# Designing a minibinder for molybdopterin synthase

The target is a bacterial molybdopterin synthase catalytic subunit.

Target sequence: MFEITERPIAVDQMIKAVEHEGNGAVVTFLGVVRAHSKGKAVRYLEYEAYAEMAVPKLSEIGQEIHQRWGLERVAIVHRVGHLEIGETAVAIAVGSPHRSEAFEACHYAIDRIKSFVPVWKKEVWEDGEVWVGREGG

Starting binder: MIKKVKVKALLNPNVSAEFEFDEDNKFLGATLYFLEDGEEIVVKISNKGDPNTQQLISEEEKDGKLQFYLAFRPKKDGKIRYAAFDVILEQ

In silico complex, binder last:
């Protein structure tokens, strides 16, 4: 499961998508909208994505995880559009026989999303707005 | 010396660009050509930004190519647009 969506992220469905009888661990990461950024109160975020390119890039991260850790149970979903404070912007789920690989692969996944996937965010404040480059940039 | 590379967009046959790089292959900017409703729209972007266009630029080297992903919003019409390019540079 590698998706760009305008809908709220269904984290329970992502966990189900990585279920396997061989799993000894499932690790999840949730990137959520914070109330403050760079000393300013955030009203909401807008995310943009080039979805036709972003979806293949998310799938490629899954393939990289498979090549490095042998894990096949990876799901990544990024939400786009208007997000309120506390909503989940990005979610990752990794199923693995052992917890060490699950944590490592999940950490790799979020770093790769921020450097590799064409997703950008706009922070909107009461008195202004700014586009931040790729998430984390 | 500025290196210029002309490429067509991935997934969008109505978009092309001329990319500019310095002698160390550092991205300097691009001129984008869009065909919309029979009209050619020319958009300029650069690594330092452009006063007439909001721009988001992602660059990654993979498989011997520079992969560019762009989101940009010209002030003239306020519409956000996307393009992607594979650019090959020779030493």

All structures and binding effects below are predicted by computation; none was measured in a laboratory.

## The binder's strands and loops

Mutant 1. The starting binder has no reliably modelled position on the target, so its contacts are unknown. What do E60K and Y69F, in binder strands 5 and 6, do?

Prediction: They weaken binding. The position stays uncertain, leaving no contacts to explain why. The parent sequence, meaning the best design so far, is unchanged.

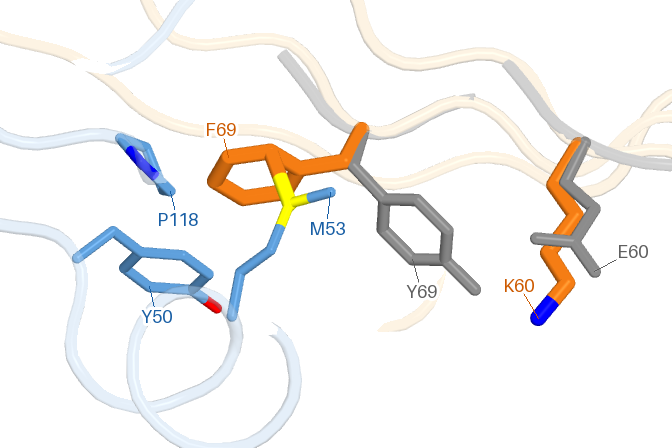
E60K and Y69F near target Tyr50, Met53 and Pro118, with old side chains gray, new ones orange and target residues blue. Only one of the repeated predictions is pictured each time, with dashes for its possible hydrogen bonds; the text counts only contacts that most of the models share.

Mutant 2. What about L10V in a loop and Y82V in strand 7, again with no known contacts?

Prediction: This pair is harmful too. Both side chains shrink, but without a dependable complex the cause is unclear.

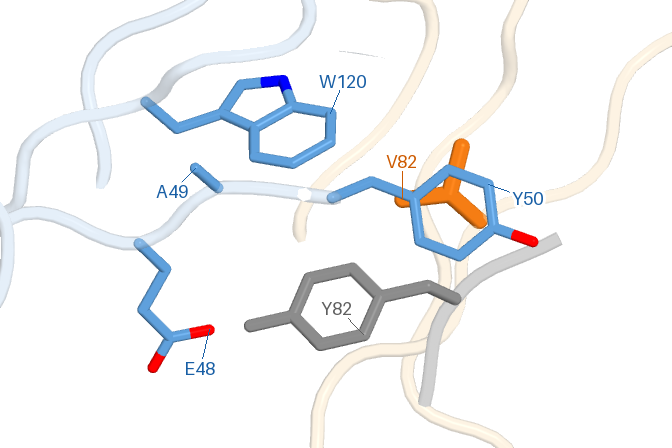
Y82V beside target Glu48, Ala49, Tyr50 and Trp120.

Mutant 3. How does the starting binder respond to K26R in a loop and I80T in strand 7?

Prediction: Binding strengthens greatly, and this becomes the parent sequence. The binder now docks, with Thr80 hydrogen-bonding to target Glu48 and Arg26 making no lasting contact. The new hydroxyl may help, though neither substitution is tested alone.

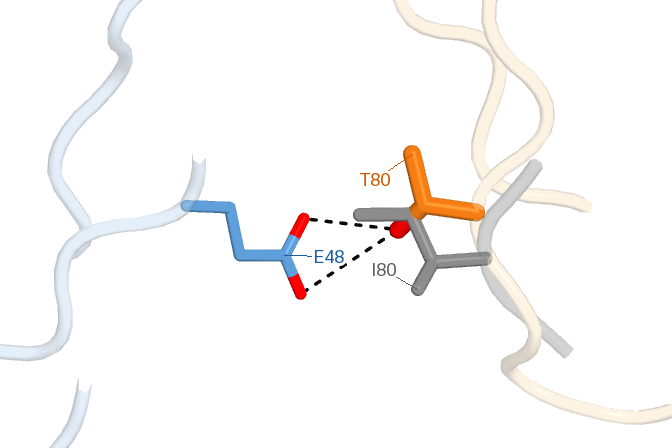
I80T beside target Glu48.

## Around target Tyr50, Arg112 and Trp120

Mutant 4. Binder Glu59 forms salt bridges with target Lys57 and Arg112 and rests against Phe116, though near the like-charged target Glu60. Binder Tyr82 hydrogen-bonds to target Glu48 and lies against Ala49, Tyr50 and Trp120. What follows from E59T with Y82R?

Prediction: The pair is very harmful, and docking becomes uncertain. Losing the negative charge, the aromatic ring or both could be responsible.

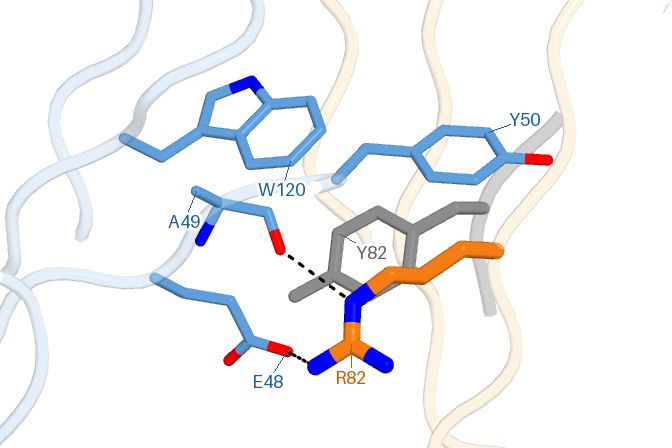
Y82R beside target Glu48, Ala49, Tyr50 and Trp120.

Mutant 5. Binder Gln55, in strand 5, contacts target Trp120 and hydrogen-bonds to the Val132 backbone, while binder Ala83 grazes target Tyr50. What do Q55E and A83G do?

Prediction: Binding weakens sharply, with no clear placement left. Glutamate lacks glutamine's hydrogen-bond donor, and glycine may loosen strand 7.

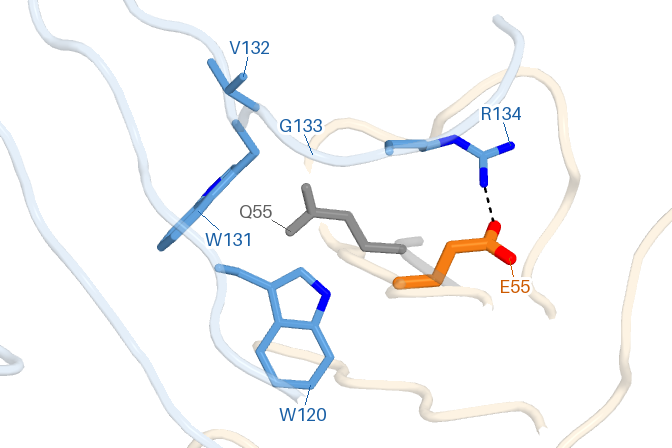
Q55E near target Trp120 and Trp131 through Arg134.

Mutant 6. Binder Leu11 sits against target helix residues Glu52 and Met53, and binder Ala84 also meets Met53. How do L11Y and A84N fare?

Prediction: They are strongly harmful and leave the complex ill-defined. Larger, more polar side chains may fit poorly around the nonpolar methionine.

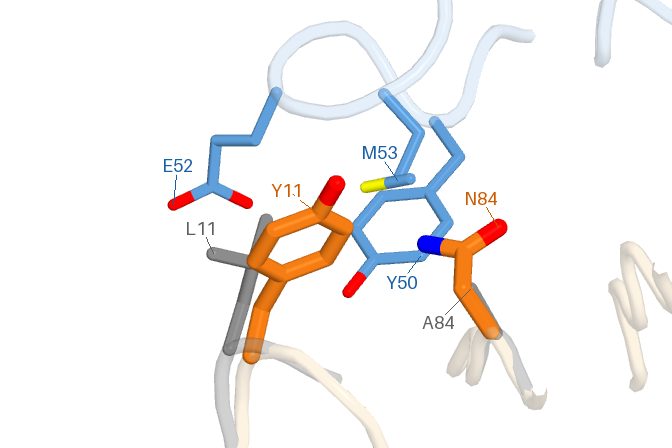
L11Y and A84N overlaid on the parent complex near target Tyr50, Glu52 and Met53.

Mutant 7. Binder Arg73, in strand 6, forms a salt bridge with target Glu48 and leans on Trp131. What happens when R73V accompanies E59A, at the partner of target Lys57 and Arg112?

Prediction: Binding is much weaker and the binder's position unresolved. Both substitutions remove a complementary charge, and their effects cannot be separated here.

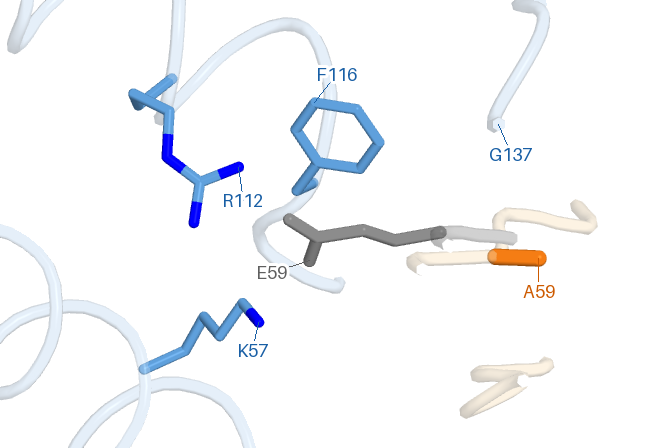
E59A overlaid on the parent complex near target Lys57, Arg112, Phe116 and Gly137.

Mutant 8. What does E59S alone do at that same site?

Prediction: It is very harmful, again unsettling the docking. Short, neutral serine cannot make salt bridges to target Lys57 and Arg112. Losing them may also account for much of the damage with threonine and alanine.

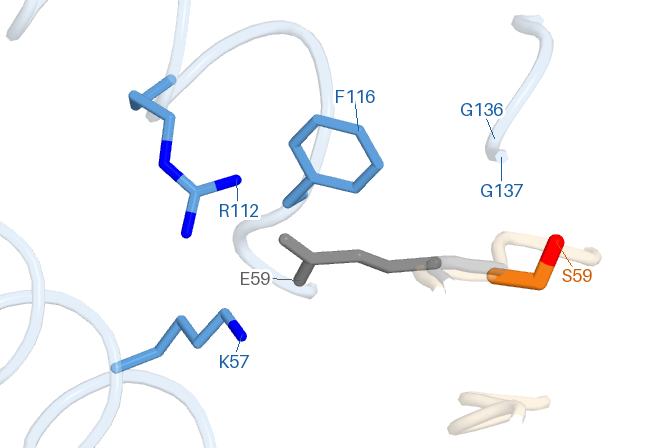
E59S overlaid on the parent complex near target Lys57, Arg112, Phe116, Gly136 and Gly137.

Mutant 9. Binder Leu56 brushes target Arg134, and binder Ser58 lightly meets target Phe116 and Gly137. What is the effect of L56T with S58M?

Prediction: Binding weakens, and no dependable arrangement emerges. Such light contacts explain little, although methionine might crowd the site.

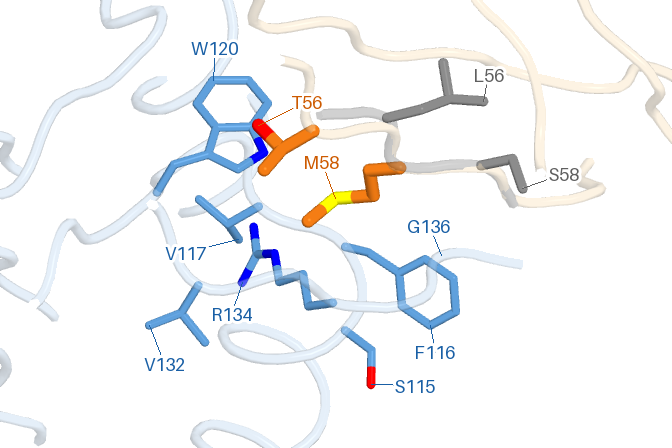
L56T and S58M overlaid on the parent complex near target Ser115, Phe116, Trp120 and Arg134.

Mutant 10. Binder Arg73 and Tyr82 both engage target Glu48. What comes of R73G with Y82P?

Prediction: The substitutions are highly harmful, and the model cannot place the binder reliably. Both side chains' links to Glu48 are removed, and glycine and proline may also destabilize the strands.

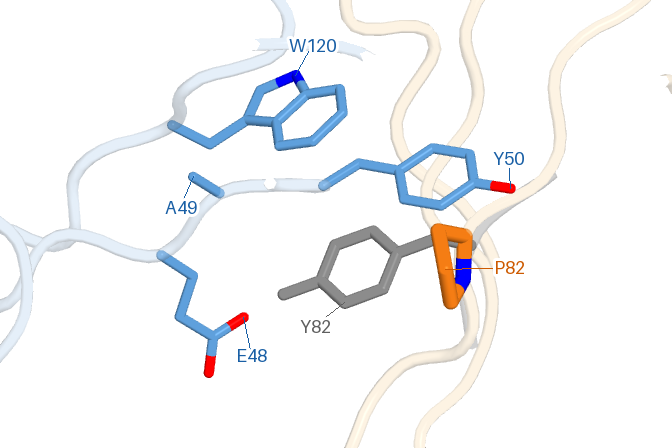
Y82P overlaid on the parent complex near target Glu48, Ala49, Tyr50 and Trp120.

Mutant 11. What if Y82W alone replaces the tyrosine that bonds to target Glu48 and covers Ala49, Tyr50 and Trp120?

Prediction: Binding weakens. Trp82 keeps the packing and reaches target Pro118, but loses the hydrogen bond. Binder Ile57 and Tyr69 gain contacts, while binder Gln55 loses its bond to target Val132 and binder Glu59 its bridge to target Lys57. Extra surface apparently does not repay these polar losses.

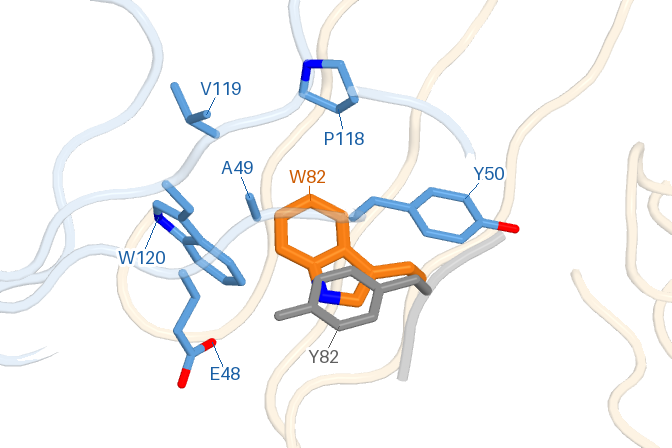
Y82W beside target Glu48 through Tyr50 and Pro118 through Trp120.

Mutant 12. Binder loop residue Glu23 has no regular target partner, whereas binder Tyr69 nestles against target Met53, Pro118 and Trp120. How do E23A and Y69F fare?

Prediction: They weaken binding greatly and leave the docking in doubt. The parent's contacts do not explain this well, since phenylalanine keeps the ring. Either the hydroxyl or Glu23 may matter indirectly.

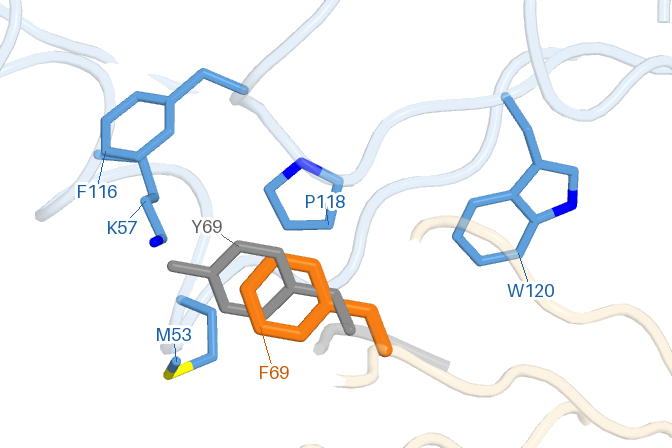
Y69F near target Met53, Lys57, Phe116, Pro118 and Trp120.

## Binder strand 5 and the periphery

Mutant 13. Binder Val15, in strand 2, makes no consistent contact with the target. What does V15A do?

Prediction: It is very helpful and enters the parent sequence. Ala15 has no steady partner either, but the binder shifts. Its Leu10 now meets target Met53, and its Gln54 meets Trp120 and Trp131. Binder Asn52 leaves target Val130 and Trp131, and binder Gln55 stops packing against Trp120. The benefit seems indirect, perhaps through altered packing within the binder.

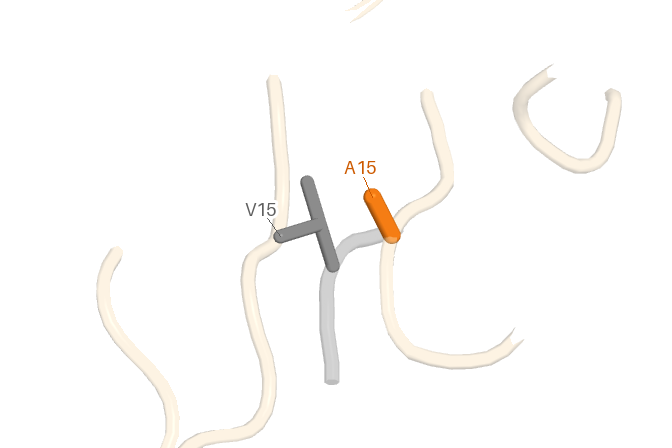
V15A, with no target residue close enough to draw.

Mutant 14. Binder Leu56 now lies along target Ser115, Phe116 and Val117, and binder Ala71 touches target Trp120. What do L56F and A71E do?

Prediction: Binding weakens severely, with no trustworthy placement. Phenylalanine may be too bulky, or glutamate may put an unpaired charge against the tryptophan ring.

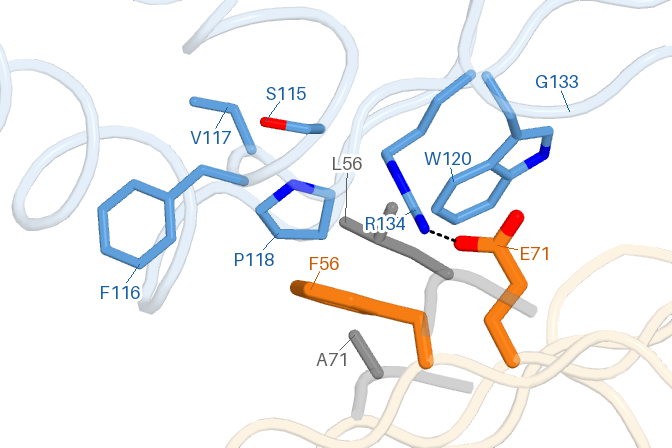
L56F and A71E near target Ser115 through Pro118, Trp120, Gly133 and Arg134.

Mutant 15. Binder loop residue Lys48 has no lasting target contact. What follows from reversing its charge with K48E?

Prediction: The substitution is very harmful. The new glutamate finds no steady partner, but the binder moves: its Leu10 and Gln54 lose their recent contacts, while its Asn52 and Gln55 regain earlier ones. This largely undoes the shift seen with V15A, for reasons the contacts do not reveal.

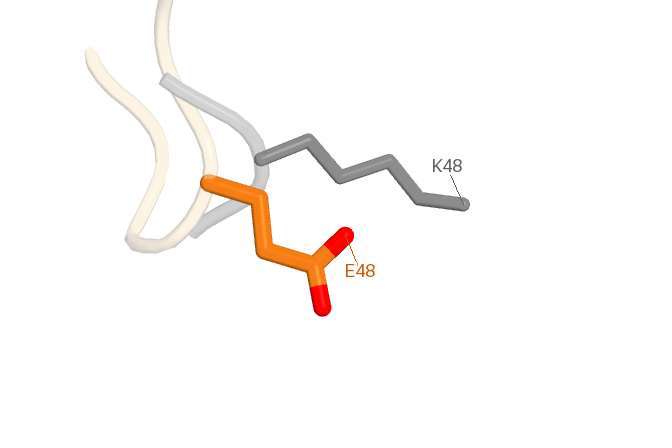
K48E, with no target residue close enough to draw.

Mutant 16. In the parent sequence, Gln55 makes a backbone hydrogen bond with target Trp120. What happens when K48E is combined with Q55M?

Prediction: Binding strengthens, and both substitutions are carried forward. Binder Glu48 remains unengaged. Met55 keeps the Trp120 bond, lies against target Arg134 and pairs its backbone with those of Gly133 and Glu135. Binder Leu56 trades target Val117 for Trp120, Glu135 and Gly136. Comparison with mutant 15 credits Q55M in this background, probably because its flexible, nonpolar side chain helps strand 5 settle against the target loop.

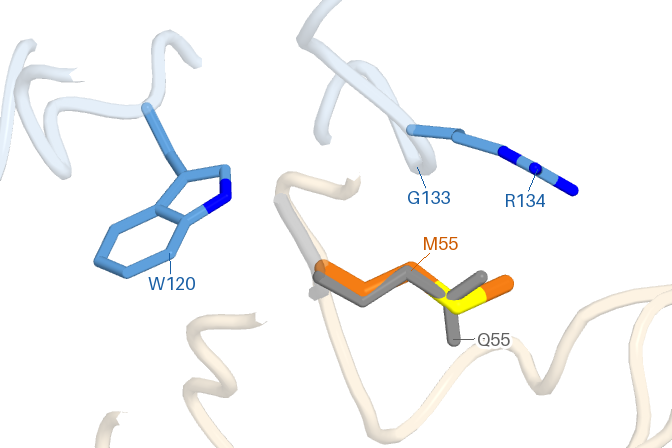
Q55M beside target Trp120, Gly133 and Arg134.

Mutant 17. Binder Met55 holds that loop, while Leu56 fits among target Ser115, Phe116, Trp120, Glu135 and Gly136. What do M55A and L56R do?

Prediction: They weaken binding substantially. Ala55 only skims target Trp120, while Arg56 touches it and hydrogen-bonds to the Val119 backbone. Binder Ser58 swaps its bond to target Ser115 for one to Arg112, and binder Ile57 loses its backbone pairing with target Glu135 and Gly137. The nonpolar pair probably supported that pairing.

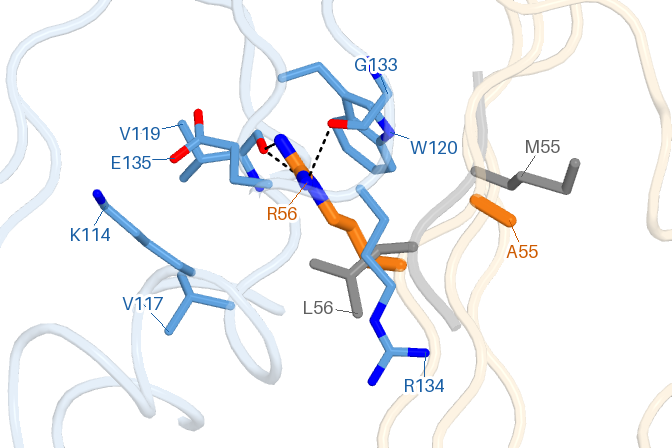
M55A and L56R near target Lys114, Val117, Val119, Trp120 and Gly133 through Glu135.

## The whole interface

Mutant 16 is the best design overall, carrying V15A, K26R, K48E, Q55M and I80T. Its interface is modelled with confidence, and it is predicted to bind far better than the starting binder.

Final binder: MIKKVKVKALLNPNASAEFEFDEDNRFLGATLYFLEDGEEIVVKISNEGDPNTQMLISEEEKDGKLQFYLAFRPKKDGKTRYAAFDVILEQ

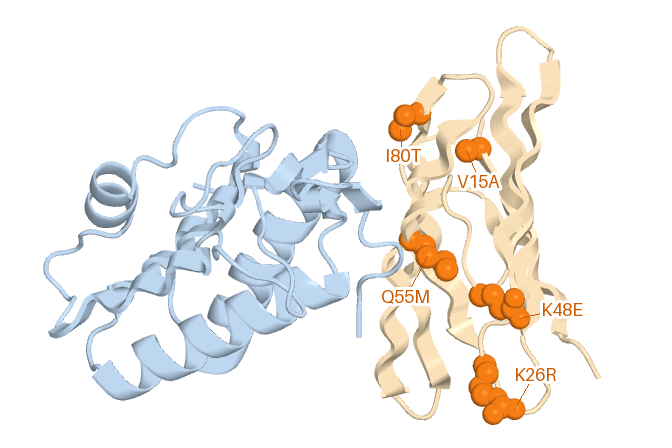
The final complex, with the target pale blue, the binder pale orange and side chains that differ from the start as orange spheres.

The predictions favor a binder that surrounds target Trp120 and pairs its backbone with the loop from Gly133 to Gly137. Strand 5 does both, with nonpolar Met55 and Leu56, the backbone of Ile57 and a small, hydrogen-bonding Ser58. Binder Gln54 spans target Trp120 and Trp131, and small Ala71 fits against Trp120.

Target Glu48 appears to want a positive charge and a hydroxyl, supplied by binder Arg73 and Tyr82. Target Arg112 suits an acidic partner, first binder Glu59 and finally binder Glu60. Nonpolar Leu10, Leu11 and Ala84 cover target Met53, and binder Tyr69 offers a ring to target Lys57 and Phe116.

The predictions argue against neutralizing binder Glu59 or exchanging Tyr82 for tryptophan. Less certainly, since these came in pairs, they disfavor removing Arg73, adding bulk or charge at binder positions 56 and 71, and putting glycine or proline in the strands. Positions away from the interface also need care, as V15A and K48E each move the whole binder in the models.